# Nanobody recognition of a Burkholderia MoaD/ThiS family protein

The target was a MoaD/ThiS family protein from Burkholderia: MAHLFFAASIQRHIETPEREIDARSVGEAFDTVFGEHPRLRGYILDDQGALRKHLSVFIDGQPIRDRQHLSDELGDASRVYVVQALTGG

Starting nanobody, numbered sequentially along the chain: QVKLQESGGGLVQPGGSLRLSCASSVPLPSFQLLGWYRQAPGKQRELVAGIDDEGQTYYADSVKGRFTISRDDAKNTVFLQMNSLTTEDTAVYYCNAVDSSSDSSASYWGQGTQVTVSS

All structures and binding outcomes below were computed, and none was checked by experiment.

## D52Y+E54L+Y58F

D52Y+E54L+Y58F was predicted to impair binding. These replacements removed two negative charges and a hydroxyl from the binder's CDR2 while adding a new aromatic ring. Neither this variant nor the starting design could be placed reliably on the target, so no contact explained the difference. The starting design remained the parent.

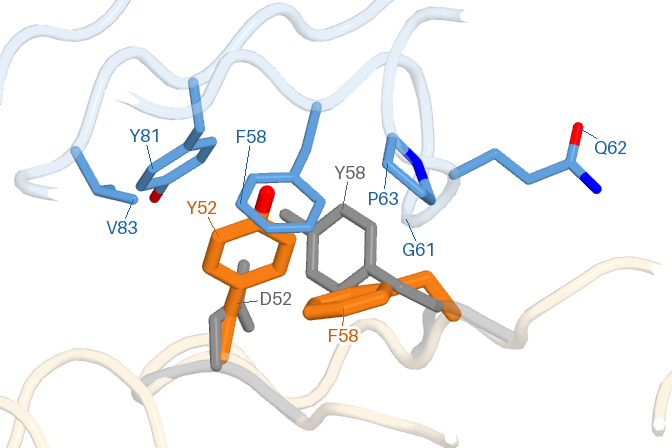
Binder Y58F and D52Y near target F58, P63 and Y81, with the parent overlaid on the variant's pose, old side chains gray, new ones orange and target residues blue. In every panel, a dashed line is a polar contact in that particular model; some don't hold up in repeat predictions, and the text doesn't count them.

## L33Q+E54D+Y58S

By the model, L33Q+E54D+Y58S was less likely to bind than the parent. It made a hydrophobic CDR1 position polar and, in CDR2, shortened an acid and removed a ring. The binding orientation stayed uncertain, leaving the cause unknown.

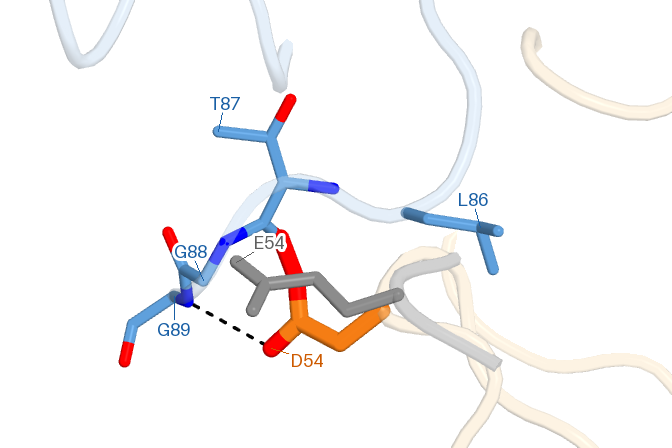
Binder E54D near target L86, T87, G88 and G89, with the parent overlaid on the variant's pose.

## S100Y

S100Y alone was predicted to impair binding. Here a small serine in the binder's CDR3 became a bulky aromatic residue. Crowding was a plausible cause, but no dependable model of the complex supported it.

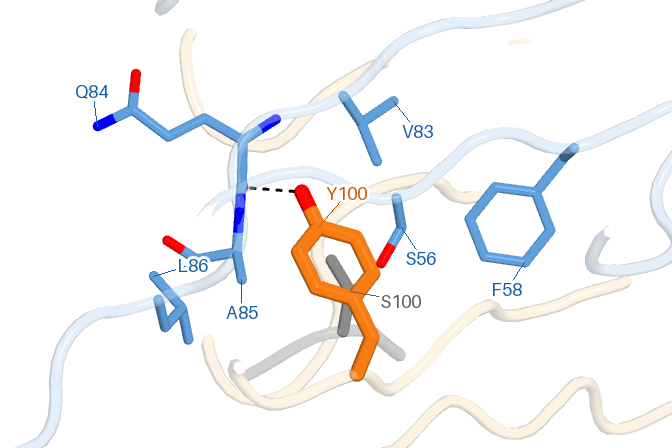
Binder S100Y with target S56, F58, V83, A85 and L86.

## Q56W+V98Y

Adding rings to CDR2 and CDR3 through Q56W+V98Y made binding less likely in the model. Large aromatic side chains can bury much surface, provided the partner has room for them. Whether these had room could not be judged, because the placement was again unresolved.

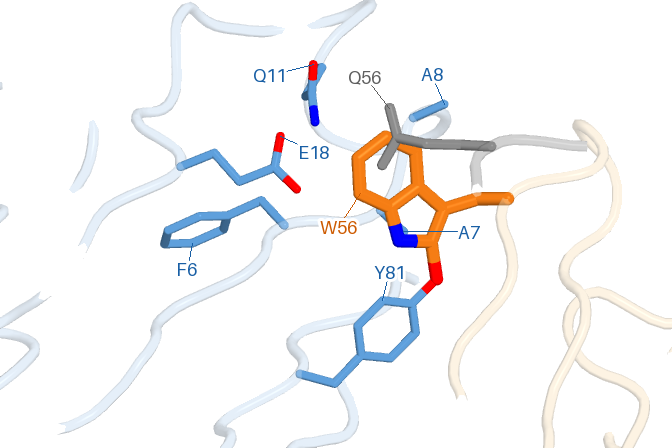
Binder Q56W with target F6, A7, A8, Q11 and Y81.

## Y58T+Y59I

Y58T+Y59I left predicted binding essentially unchanged. This CDR2 variant did, however, adopt a defined orientation. Binder T58 lay against target F5 and Y81 and hydrogen-bonded to the latter, a role suited to threonine's methyl and hydroxyl groups. Binder I59 made no lasting contact. Neither replacement was carried forward.

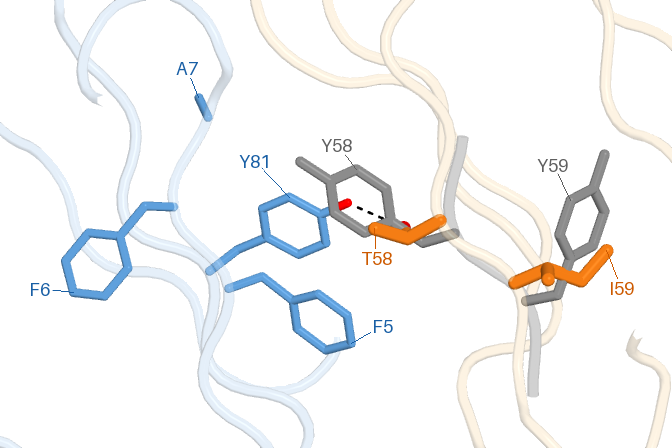
Binder Y58T and Y59I with target F5, F6, A7 and Y81.

## S107G

The CDR3 replacement S107G was predicted to improve binding, and the variant became the parent. Unlike the starting design, it had a well-defined position on the target. Binder G107 only grazed target F58, G61 and P63, so the benefit probably had an indirect source. Glycine has no side chain and permits unusual backbone angles, which may have let the loop settle against this surface.

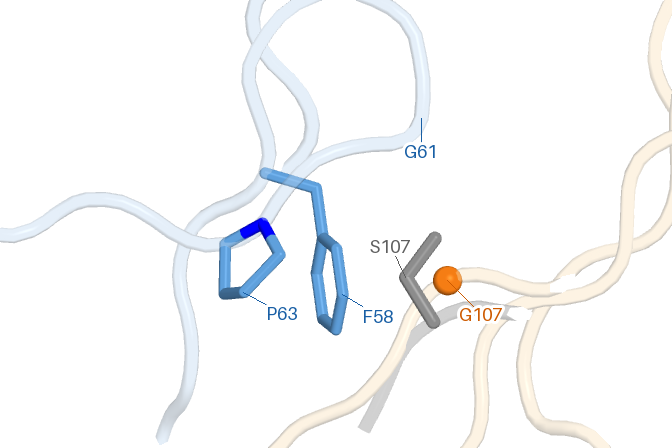
Binder S107G with target F58, G61 and P63.

## L33F+Y58H+S100L

The model rated L33F+Y58H+S100L less likely to bind than the S107G parent. All three positions had been in the interface. Binder L33 had rested on target Y81, while binder Y58 had contacted target F5 and Y81 and hydrogen-bonded to the F6 backbone. Binder S100 had lain against target F58 and A85, with a hydrogen bond to target S56 and a backbone-to-backbone bond to L86. The variant had no reliable placement, and any of the three replacements could have been responsible.

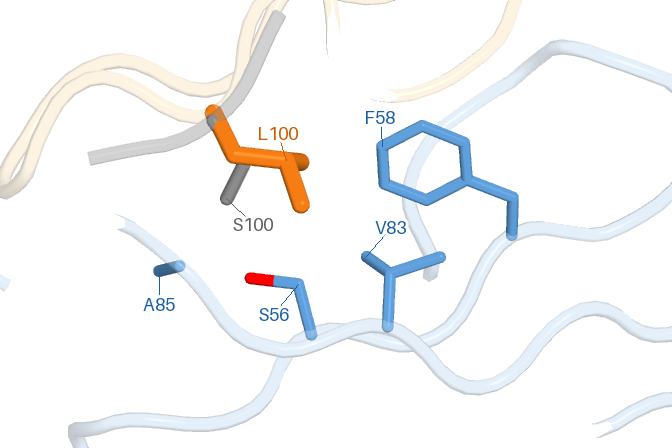
Binder S100L with target S56, F58, V83 and A85.

## E54M+D103N+S105V

E54M+D103N+S105V was predicted to impair binding. In the parent, binder E54 touched target A8 and S9 and formed a salt bridge with R12. Binder S105 hydrogen-bonded to target S56 and sat against F58 and P63, whereas binder D103 had no persistent partner. Methionine cannot form a salt bridge and valine lacks a hydroxyl, so lost polar pairings may explain why the orientation became uncertain.

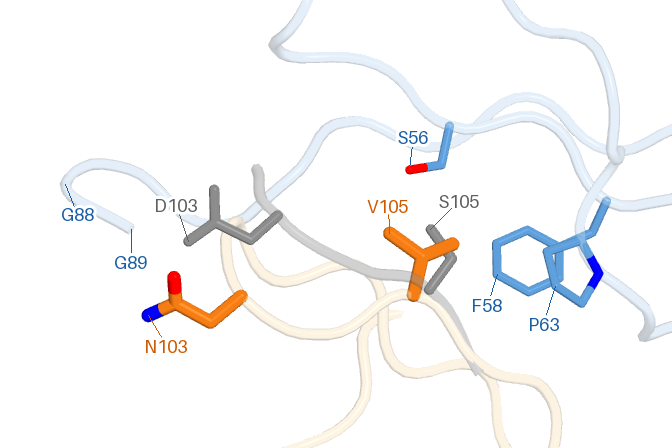
Binder S105V and D103N with target S56, F58, P63, G88 and G89.

## V98G+S101K

With V98G+S101K, binding became far less likely by the model. Binder V98 had covered part of target F58, and binder S101 had brushed target A85, L86 and G88. Glycine removed a hydrophobic side chain from the first site, while lysine brought length and charge to the second. Either could have unsettled CDR3, and no convincing complex emerged.

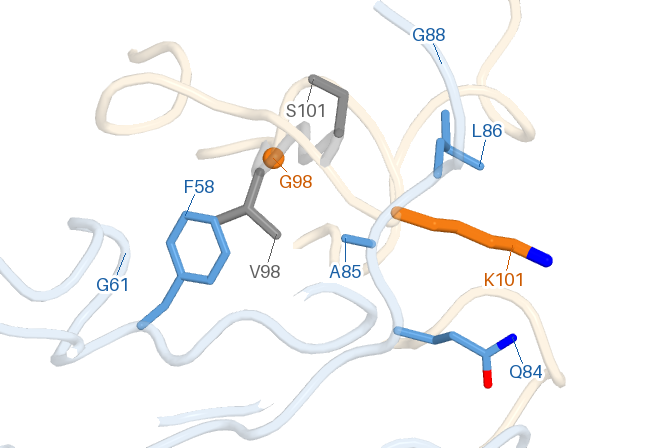
Binder S101K and V98G, overlaid on the parent's pose, near target F58, G61, A85, L86 and G88.

## Q32V+D52E+V98L

Q32V+D52E+V98L was predicted to improve binding greatly and joined S107G in the parent. In CDR1, binder V32 met target V83 and L86 as glutamine had, but with a nonpolar side chain better matched to them. Binder E52 kept the aspartate's hydrogen bond to the target A8 backbone and, being longer, also contacted target A7 and hydrogen-bonded to Y81. Binder L98 retained the contact with target F58 and extended to G61 and Y81.

Some interactions were given up: binder E54 no longer lay against target A8 and S9, and binder Q56 lost a hydrogen bond to the target F6 backbone. The gain probably reflected a better overall fit, though no replacement could be credited separately.

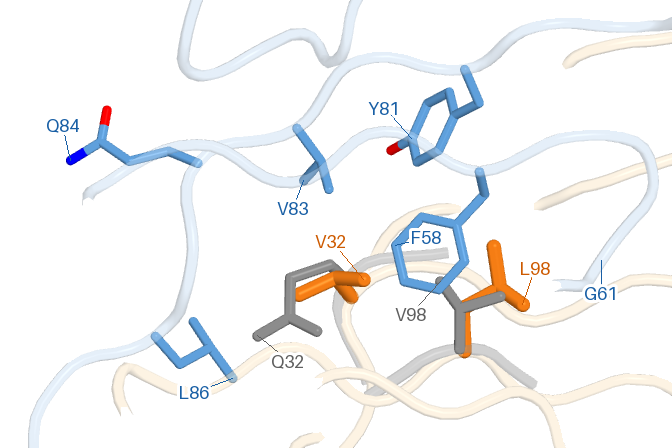
Binder Q32V and V98L with target F58, G61, Y81, V83 and L86.

## S100Y+A106E

Against the new parent, S100Y+A106E was predicted to impair binding severely. Binder S100 had fitted among target S56, F58, A85 and L86, and binder A106 had lightly touched target F58 and P63. Tyrosine may have been too large for its site, and glutamate put a charge near nonpolar residues. The variant could not be positioned reliably, so both explanations remained inferences.

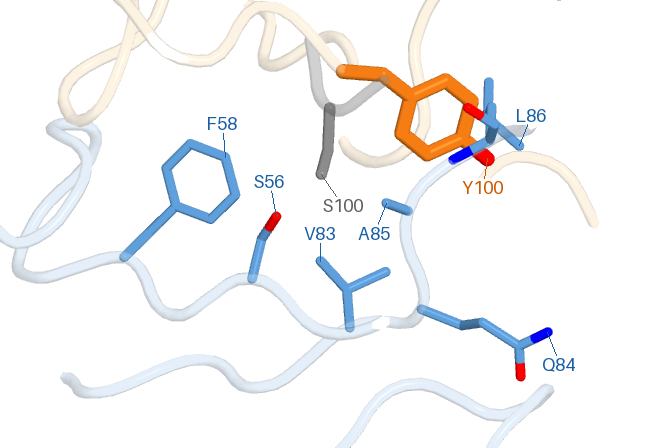
Binder S100Y, overlaid on the parent's pose, near target S56, F58, V83, A85 and L86.

## E52Y+Y58R

The E52Y+Y58R variant was much less likely to bind, according to the model. Binder E52 and Y58 had both engaged target Y81, and had hydrogen-bonded to the target backbone at A8 and F6, respectively. Replacing the carboxylate with a ring, and the ring with a flexible cation, probably disrupted this arrangement. No defined orientation survived.

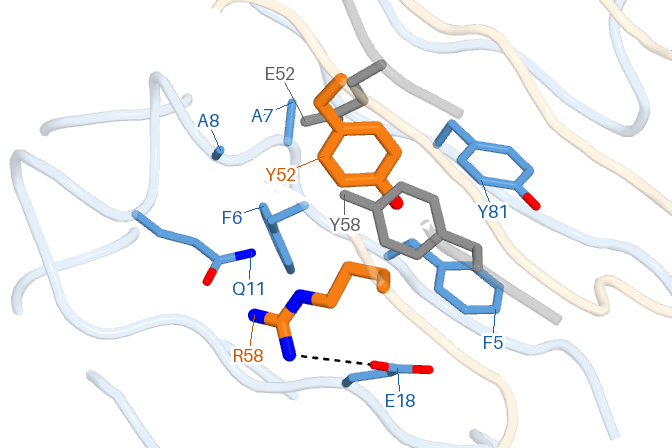
Binder Y58R and E52Y with target F5, F6, A7, A8 and Y81.

## E52L+Q56Y

E52L+Q56Y was also predicted to impair binding severely, leaving the placement unresolved. A leucine side chain could not reproduce the hydrogen bonds from binder E52 to target A8 and Y81. Tyrosine meanwhile added bulk where binder Q56 had leaned on target A8, so the effect of losing the acid was not isolated.

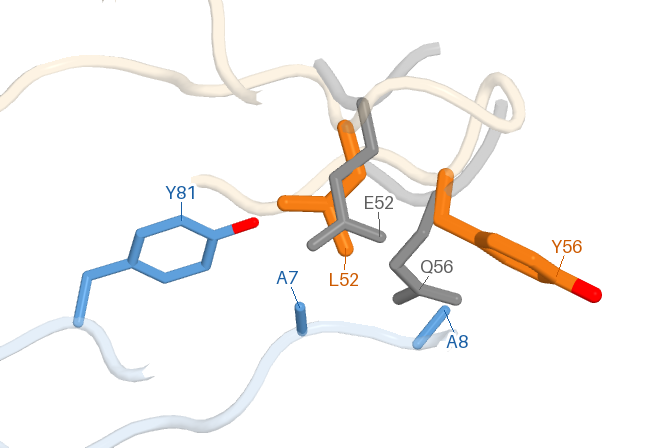
Binder E52L and Q56Y, overlaid on the parent's pose, near target A7, A8 and Y81.

## Y58I+S100H

Y58I+S100H made binding less likely by the model, although the complex remained well defined. Binder I58 still contacted target F5 and Y81 but lacked the tyrosine's hydrogen bond to the F6 backbone. Binder H100 lay along target H54, L55, S56 and A85 and hydrogen-bonded to the H54 backbone. It gave up the serine's contact with target F58 and its bonds to S56 and L86. Binder E52 also gained contact with target A8. The new interactions apparently did not repay the losses.

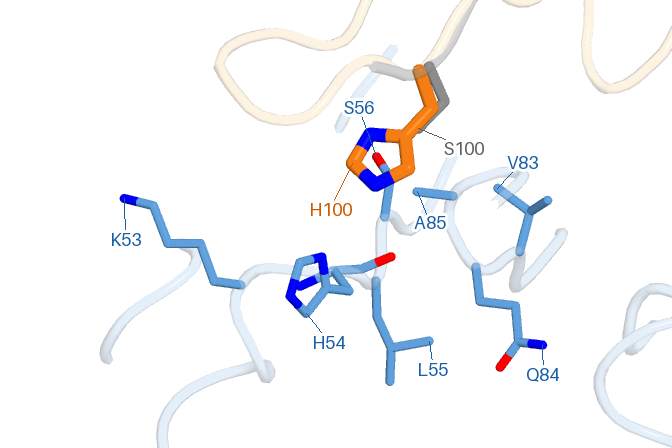
Binder S100H with target H54, L55, S56 and A85.

## N96S+L98F+S105P

Predicted binding was greatly impaired by N96S+L98F+S105P, all in CDR3. Binder N96 had only skimmed target G61, but binder L98 had nestled among target F58, G61 and Y81, and binder S105 had hydrogen-bonded to target S56. Phenylalanine may have overfilled the leucine's site, while proline removed a hydroxyl and constrained the backbone. The variant had no trustworthy orientation.

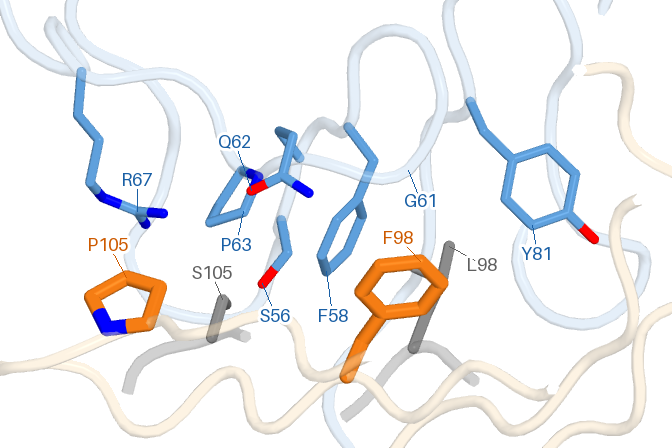
Binder L98F and S105P with target S56, F58, G61, P63 and Y81.

## L33I+E52G+S102R

The model judged L33I+E52G+S102R far less likely to bind and could not place it with confidence. Glycine removed the binder E52 side chain that had linked target A8 and Y81, a plausible cause. However, isoleucine also reshaped binder L33, which had touched target Y81, and arginine enlarged binder S102 at the fringe of target A85 and L86.

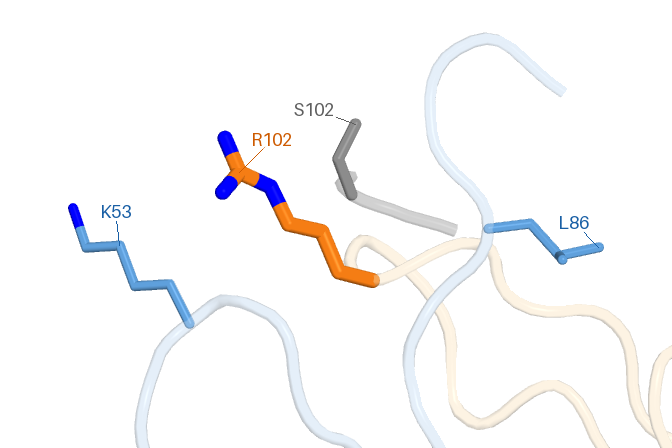
Binder S102R, overlaid on the parent's pose, near target K53 and L86.

## E52I+N96Q+S100Y

E52I+N96Q+S100Y was predicted to impair binding sharply, and its orientation was uncertain. Isoleucine could not supply the side-chain hydrogen bonds of binder E52, and tyrosine again enlarged binder position 100 beside target F58 and A85. Both seemed likelier causes than lengthening binder N96, whose contact with target G61 had been marginal.

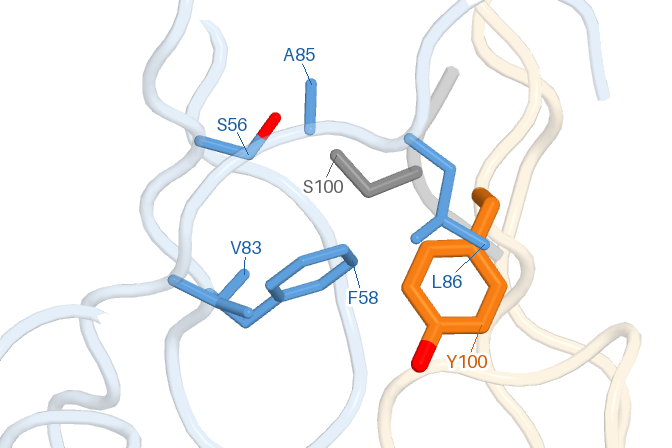
Binder S100Y, overlaid on the parent's pose, near target S56, F58, V83, A85 and L86.

## D99Q+S100A

D99Q+S100A was predicted to improve binding, and both replacements were kept. Binder Q99 only grazed target F58, as the aspartate had, but carried no charge. Binder A100 lost the serine's hydrogen bond to target S56 while preserving the contacts with F58 and A85 and the backbone bond to L86. The hydroxyl was therefore dispensable in this combination. A less polar loop may have suited the hydrophobic surface, although the two contributions were not separated.

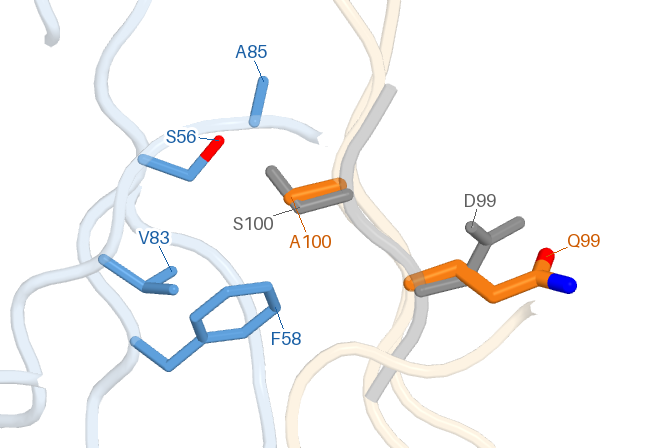
Binder S100A and D99Q with target S56, F58, V83 and A85.

## What the target wanted from a binder

The best design carried Q32V+D52E+V98L+D99Q+S100A+S107G and was, by the model, far more likely to bind than the starting nanobody.

Final sequence: QVKLQESGGGLVQPGGSLRLSCASSVPLPSFVLLGWYRQAPGKQRELVAGIEDEGQTYYADSVKGRFTISRDDAKNTVFLQMNSLTTEDTAVYYCNALQASSDSSAGYWGQGTQVTVSS

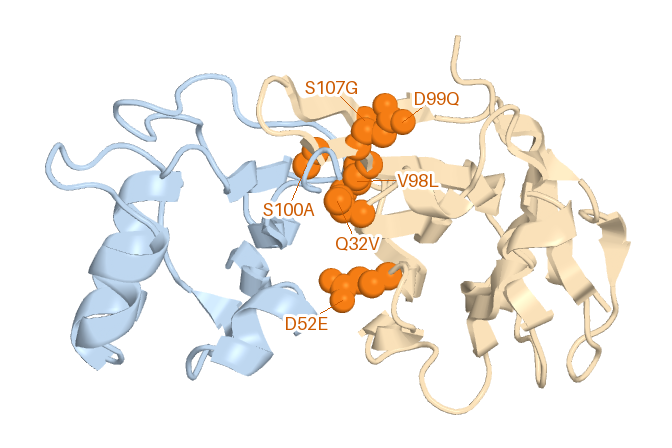
The final complex, with the target pale blue, the binder pale orange and side chains that differ from the start shown as orange spheres.

The predictions favored modestly sized nonpolar side chains over the target's strands and neighboring loops. Binder V32 met target V83 and L86, binder L33 met Y81, and binder L98 spanned F58, G61 and Y81. Binder A100 sat against target F58 and A85 with its backbone bonded to L86. Glycine at binder position 107 was the only replacement shown to help on its own.

Polar groups were favored where they had specific partners. Binder E52 hydrogen-bonded to target Y81 and the A8 backbone, binder E54 paired with target R12, and binder S105 bonded to target S56. Binder Y58 combined contact with target F5 and a bond to the F6 backbone. The unaltered framework contributed too, with binder Y37 at target D60 and G61, L47 at target R79, and W109 at target G61.

The predictions argued against side chains larger than serine at binder position 100, aromatic residues or glycine at 98, and loss of the acid at 52. Most of these changes were tried only in combination, so they marked patterns to avoid rather than established individual causes.